Designing a minibinder for a DUF866 protein

The target is a DUF866-domain-containing protein from the Trebouxiophyceae, a class of green algae.

Target sequence: MIVLFIKARLENVAKLSLPEGHTYNLTVKDSTGDDVREGVTVTSSHEEELPGSRGSANFALKWVRDSKHMAYLNVKEITKALKCKGKEKISGSYTADDDGKYVGMVGFECRGLDVTGWQPEDGFIVESTSGARFEDVDLSEKEWMDYDEKLGESVGIYDLEYKLEAVKL

Starting binder, 84 residues: MITVKREGNKYNIKVELKDEEPQVLEIEYGKDVQKSASDIVGLPKEATDRIRALLVVNKEGKLLLFVKYREGDELVSAKLELPQ

In silico complex, binder last:
Amino acid sequence: MIVLFIKARLENVAKLSLPEGHTYNLTVKDSTGDDVREGVTVTSSHEEELPGSRGSANFALKWVRDSKHMAYLNVKEITKALKCKGKEKISGSYTADDDGKYVGMVGFECRGLDVTGWQPEDGFIVESTSGARFEDVDLSEKEWMDYDEKLGESVGIYDLEYKLEAVKL
Amino acid sequence: MITVKREGNKYNIKVELKDEEPQVLEIEYGKDVQKSASDIVGLPKEATDRIRALLVVNKEGKLLLFVKYREGDELVSAKLELPQ
Repeated sequence: MIVLFIKARLENVAKLSLPEGHTYNLTVKDSTGDDVREGVTVTSSHEEELPGSRGSANFALKWVRDSKHMAYLNVKEITKALKCKGKEKISGSYTADDDGKYVGMVGFECRGLDVTGWQPEDGFIVESTSGARFEDVDLSEKEWMDYDEKLGESVGIYDLEYKLEAVKL
Repeated sequence: MITVKREGNKYNIKVELKDEEPQVLEIEYGKDVQKSASDIVGLPKEATDRIRALLVVNKEGKLLLFVKYREGDELVSAKLELPQ
């Protein structure tokens, strides 16, 4: 499973999360070749049937027209923290205690392709330290700021970074 | 250090850093800032390398400017009242 890890600087943020069915903008690469496809939009809410199979996938393609098997990807949303010794936290949400550290947010199960890039966009959910909720938060510029009425101060996410790593479960 | 100058309907926001080129952003009242209860002005993508986030809030008739900017490796917050 390939895990998307994020790292950010937090200002007055208790929790940063992704909703169920979030749409990911991914770069995928042929596992056995040099072909790359950028701007691939994937969501757990979309299912494609795999020809010649009883299975389905959230995204599928053929790298070669005459291939008898499709390359495919499934989003694995993380609802409970995963226990991985010697690995960074894989919890599916980014909390105040995580500030400045990498946390695993979502997994991708892949066959015939690898996930090699991610472009953050909108659709994030932020809960401030006062309990205020912000939906559809846009992190495409790797920065976000808003106003918390209860605090009388800004709330924000800054210096967003990511990495994609294979994790054995 | 952040300074703000108002010229008519425009605010010039200047970020002066030690040993670095100053960064300047211009915002215009009526285009970039509205008289709604929640006047929000985003940072233009090409405006500066140092001003990372900017927000204007209308609170009780006062315009409050929040700026997040980079000084070296640090992110620095500033909160100012815009001159009216």

The site lies on the target's strands and neighbouring loops. It mixes greasy side chains (M145, Y147, Y158) with many acidic ones (including E143, D146, E149, E153 and D159) and the basic R9. All structures and outcomes here are computed, not measured. Each design alters the binder and is compared with the working design, the best so far.

1. Is Q34→N + P44→Y + N58→D predicted to reduce binding? No, it increases it, and this becomes the working design. None of these positions touches the target steadily, before or after, but the binder settles differently. Its I40 meets the target's Y147 and its K45 bonds to D146 and the M145 backbone, while its A53 and L55 lose contacts. The benefit seems indirect and cannot be assigned to one change.

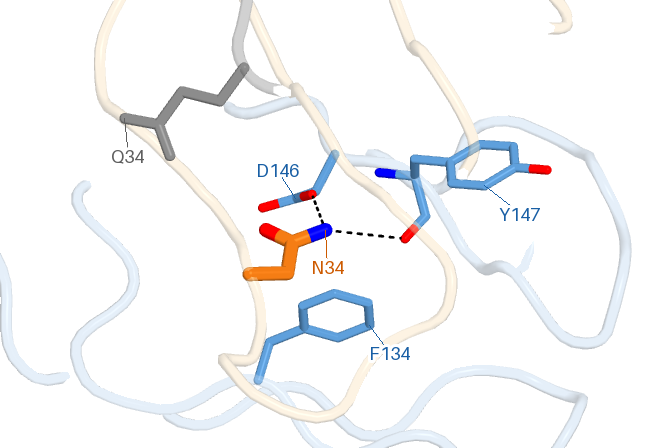
Q34→N near the target's F134, D146 and Y147, with the old binder overlaid on the new pose; close-ups show old side chains gray, new ones orange and target residues blue. Each close-up shows one of several predicted models, with close polar atoms joined by dashes; only those that persist from model to model count as bonds in the text.

2. What does R70→K + D73→N + L75→M do to predicted binding? Essentially nothing, so the working design stays. Lysine keeps arginine's salt bridge to the target's D159, N73 only grazes the target's R9 as aspartate did, and methionine rests against R9 and Y158 like leucine. Similar side chains appear to do similar jobs here.

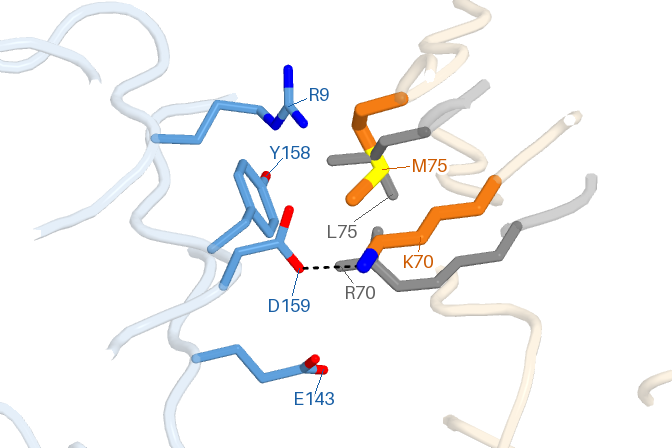
R70→K + L75→M with the target's R9, E143, Y158 and D159.

3. Is modelled binding tighter, looser or the same with E46→K? Tighter, and the change is carried forward. The glutamate had no lasting contact, whereas lysine lies against the target's E143 and forms a salt bridge with it. The binder's Y44 now also reaches E143 and M145, although its K45 loses its bonds. Reversing the charge beside an acidic residue probably explains the gain.

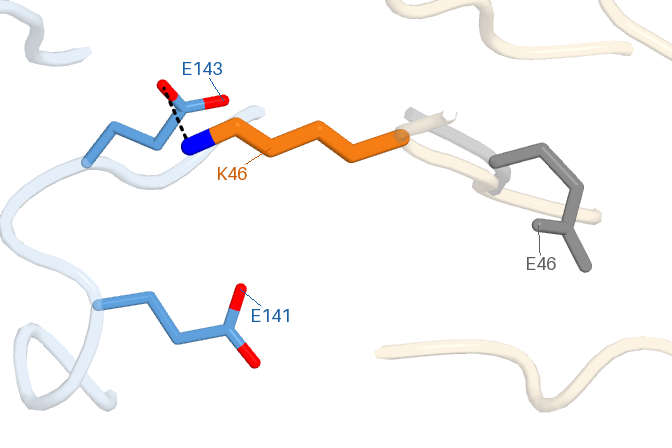
E46→K with the target's E141 and E143, the old binder overlaid on the new pose.

4. How does Y44→Q + D73→S + L75→I fare for predicted binding? Unfavourably; binding goes down and the design is dropped. S73 keeps the backbone hydrogen bond to the target's R9, and I75 still meets Y158. Glutamine, however, loses tyrosine's hydrogen bond to E143 and its contact with M145, and the binder's K46 salt bridge goes too. That makes position 44 the likeliest cause.

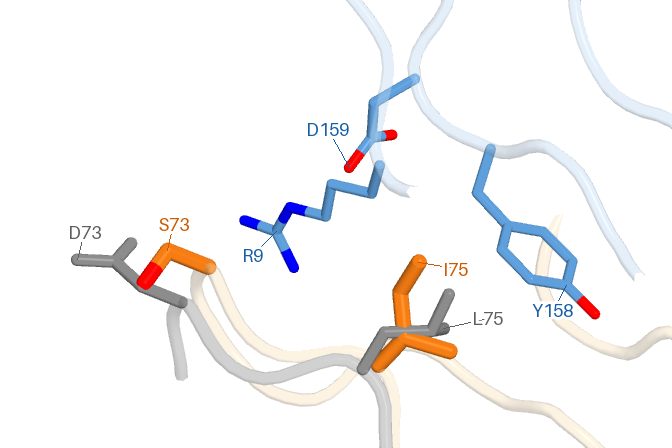
L75→I + D73→S with the target's R9, Y158 and D159.

5. Does I40→K + L43→A + V57→F lower computed binding? No, it raises it, giving a new working design. Isoleucine merely leaned on the target's E149, but lysine forms a salt bridge with it, and the binder's S38 gains hydrogen bonds to D146. Positions 43 and 57 make no steady contact either way. The charge pair is a plausible reason, though it is not tested alone.

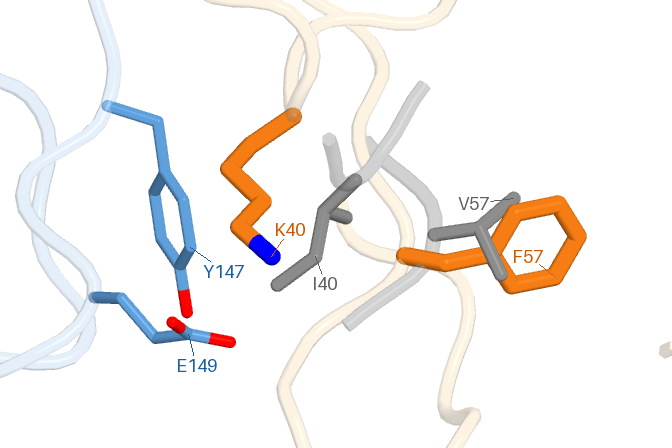
I40→K + V57→F with the target's Y147 and E149.

6. What consequence is expected from R70→L + E74→L + L75→H? Binding becomes much weaker, and the design is set aside. L70 touches the target's Y158 but cannot replace arginine's salt bridge to D159. H75 hydrogen-bonds to D159, apparently without compensating, and L74 loses a faint contact with R9. Removing the positive charge opposite D159 may be the main cost.

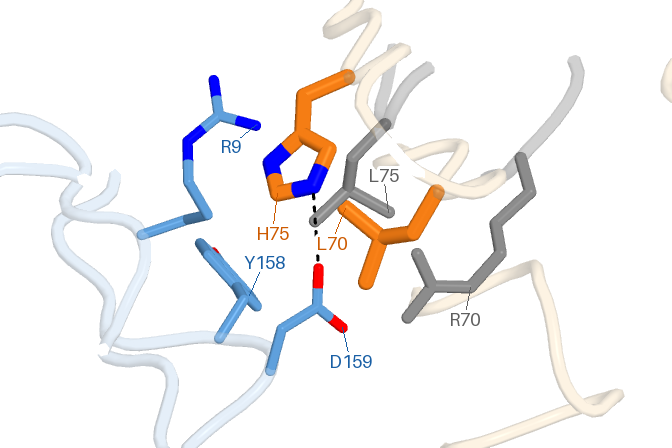
L75→H + R70→L with the target's R9, Y158 and D159.

7. Tighter, looser or the same: what is predicted for S36→K + K40→N + K59→Y? Far looser, so nothing is kept. In the working design, S36 touches the target's D138 while K40 and K59 both engage E149. The variant cannot be placed reliably, so its contacts are unknown, but taking both lysines away from E149 is a reasonable suspect.

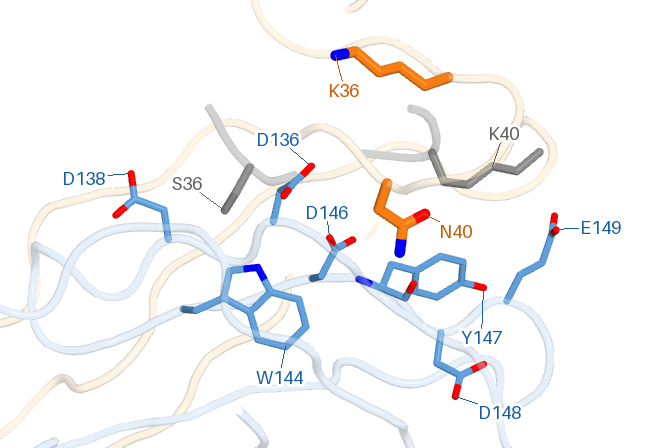
K40→N + S36→K, overlaid on the earlier pose, with the target's D136, D138, W144 and D146 through E149.

8. What verdict does R52→N + V56→Y + R70→K earn for modelled binding? Strongly unfavourable; it is discarded. R52 had formed a salt bridge with the target's E143, and V56 had rested on Y147. No dependable binding arrangement emerges now. Since K70 was tolerated in design 2, suspicion falls on the lost charge at 52 or the added bulk at 56.

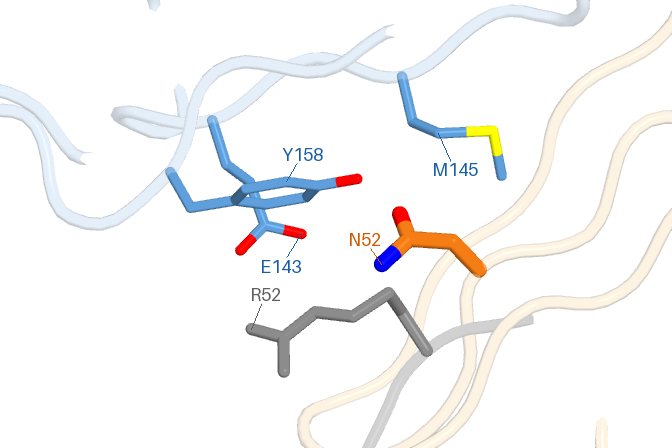
R52→N with the target's E143, M145 and Y158.

9. Is R70→M + L75→V + K79→R expected to reduce binding? Yes, sharply, and the working design stands. Methionine gives up the salt bridge to the target's D159, and valine touches R9 instead of Y158. R79 keeps the hydrogen bond to the G152 backbone but loses the salt bridge to E153. Keeping a charge evidently does not guarantee keeping its partner.

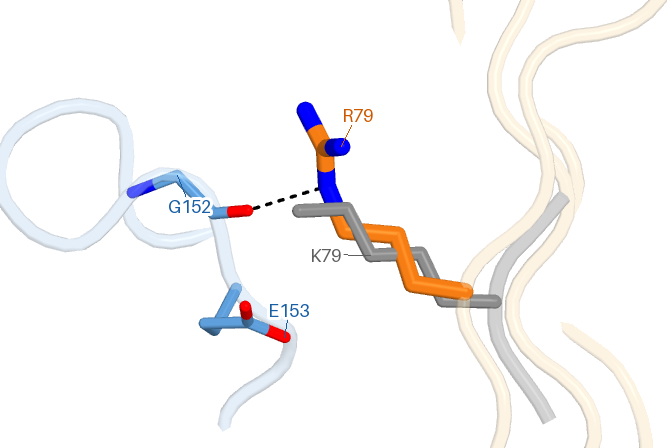
K79→R with the target's G152 and E153.

10. What follows for predicted binding from A37→I + D58→L + K79→A? It becomes far weaker, and the changes are dropped. The model cannot position this binder with confidence. A37 and D58 had only brushed the target, whereas K79 held its G152 and E153. Alanine can make neither of those side-chain bonds, though the new leucine and isoleucine may also contribute.

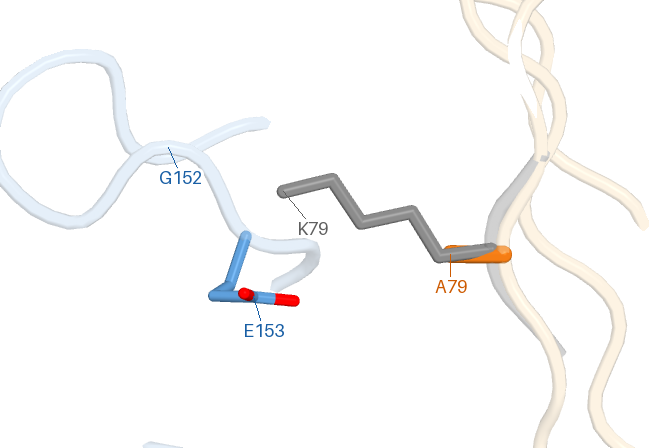
K79→A, overlaid on the earlier pose, with the target's G152 and E153.

11. Does Y44→L + K46→I + R70→M leave computed binding tighter, looser or the same? Looser, so it is not adopted. Positions 44 and 46 let go of the target's E143, and M70 barely reaches D159. The binder moves, and its S38 loses its bonds to D146. Greasy side chains seem poor substitutes for polar partners of these acids.

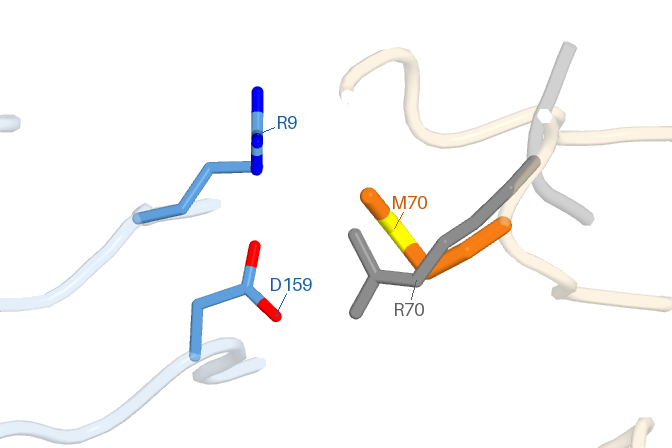
R70→M with the target's R9 and D159.

12. What is the predicted verdict on V41→F + L54→M + D58→L? Very unfavourable; binding falls steeply and the design is rejected. V41 had sat against the target's D146, and L54 across M145, D146 and Y147. Larger or longer side chains may crowd this stretch, but with no trustworthy model of the complex that is a guess. L58, shared with design 10, could also matter.

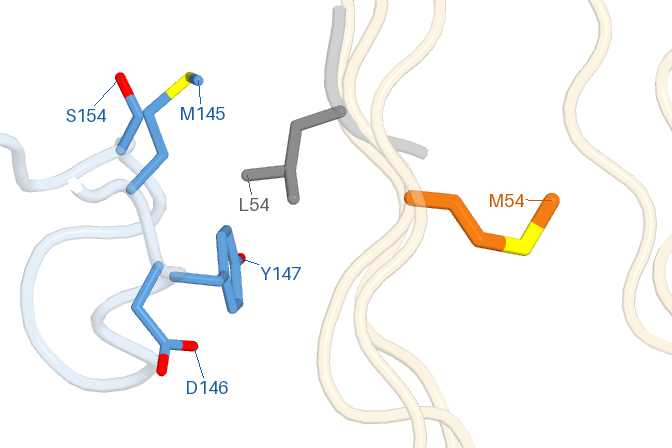
L54→M with the target's M145, D146, Y147 and S154.

13. Does S38→I + L54→I + K79→P reduce modelled binding? Yes, greatly, and none of it is retained. I38 trades serine's hydrogen bonds to the target's D146 for contact with F134. I54 no longer reaches Y147, and P79 loses both G152 and E153. Proline may also disturb its strand, so several explanations remain open.

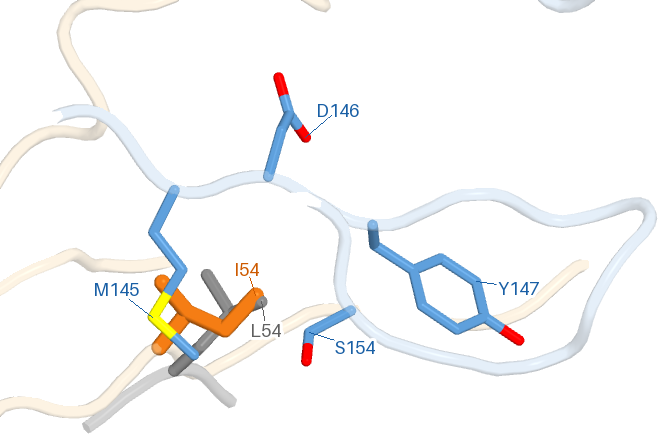
L54→I with the target's M145, D146, Y147 and S154.

14. What effect is F66→N predicted to have? Binding becomes much weaker, so phenylalanine stays. Its ring lay against the target's Y147, E153 and S154, while the smaller, polar asparagine only skims M145 and S154. This lone change ties the loss to position 66, probably through the missing aromatic surface.

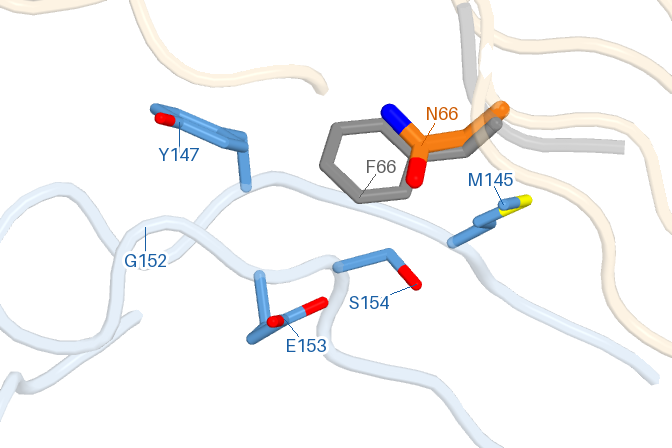
F66→N with the target's M145, Y147, G152, E153 and S154.

15. Should K46→N + L54→H + V56→Y be expected to bind more tightly, more loosely or the same? Much more loosely, and it is not kept. No reliable complex is found. Asparagine lacks the charge that paired with the target's E143, and polar rings replace the compact greasy side chains that met Y147. Either could be responsible.

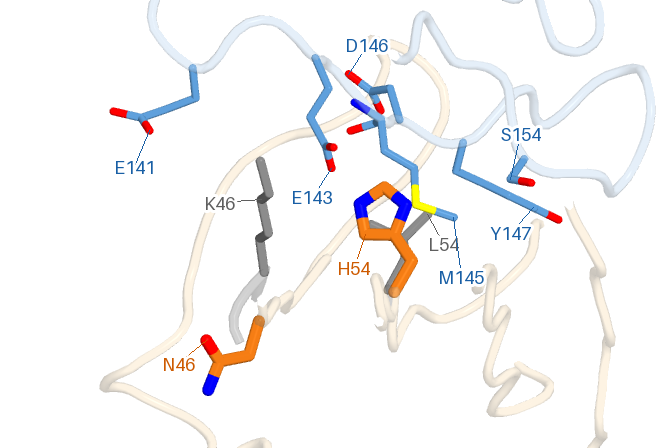
L54→H + K46→N, overlaid on the earlier pose, with the target's E141, E143, M145, D146, Y147 and S154.

The best overall is design 5, which carries Q34→N + I40→K + L43→A + P44→Y + E46→K + V57→F + N58→D. It is predicted to bind far better than the start, with a confidently modelled interface.

Final binder: MITVKREGNKYNIKVELKDEEPQVLEIEYGKDVNKSASDKVGAYKKATDRIRALLVFDKEGKLLLFVKYREGDELVSAKLELPQ

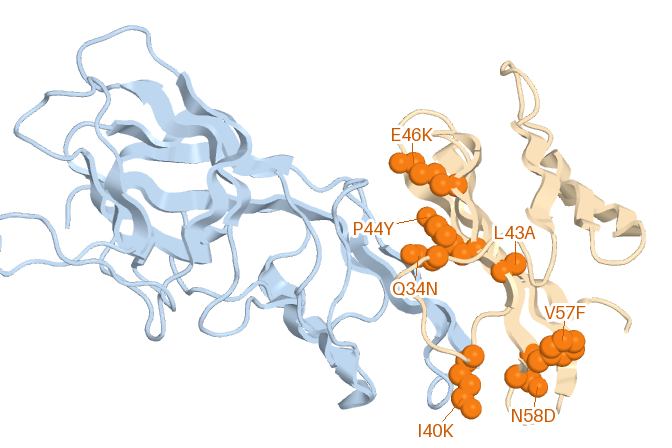
The final complex, target pale blue and binder pale orange, with side chains that differ from the start as orange spheres.

The predictions favour a greasy centre surrounded by positive charge. At the centre, the binder's F66, L54, V56 and L64 gather on the target's Y147, and L75 meets Y158, where methionine and perhaps isoleucine also serve. Around them, basic binder residues pair with the target's acids: K46 and R52 with E143, K40 with E149, K79 with E153, K68 with E11, and arginine or lysine at 70 with D159. The binder's Y44 and S38 supply hydrogen bonds to E143 and D146.

The predictions argue against a small polar residue at 66 and an acid at 46. They also discourage neutralising those basic positions, replacing Y44, S38, L54 or K79, and enlarging V56, though these warnings rest on changes made in combination.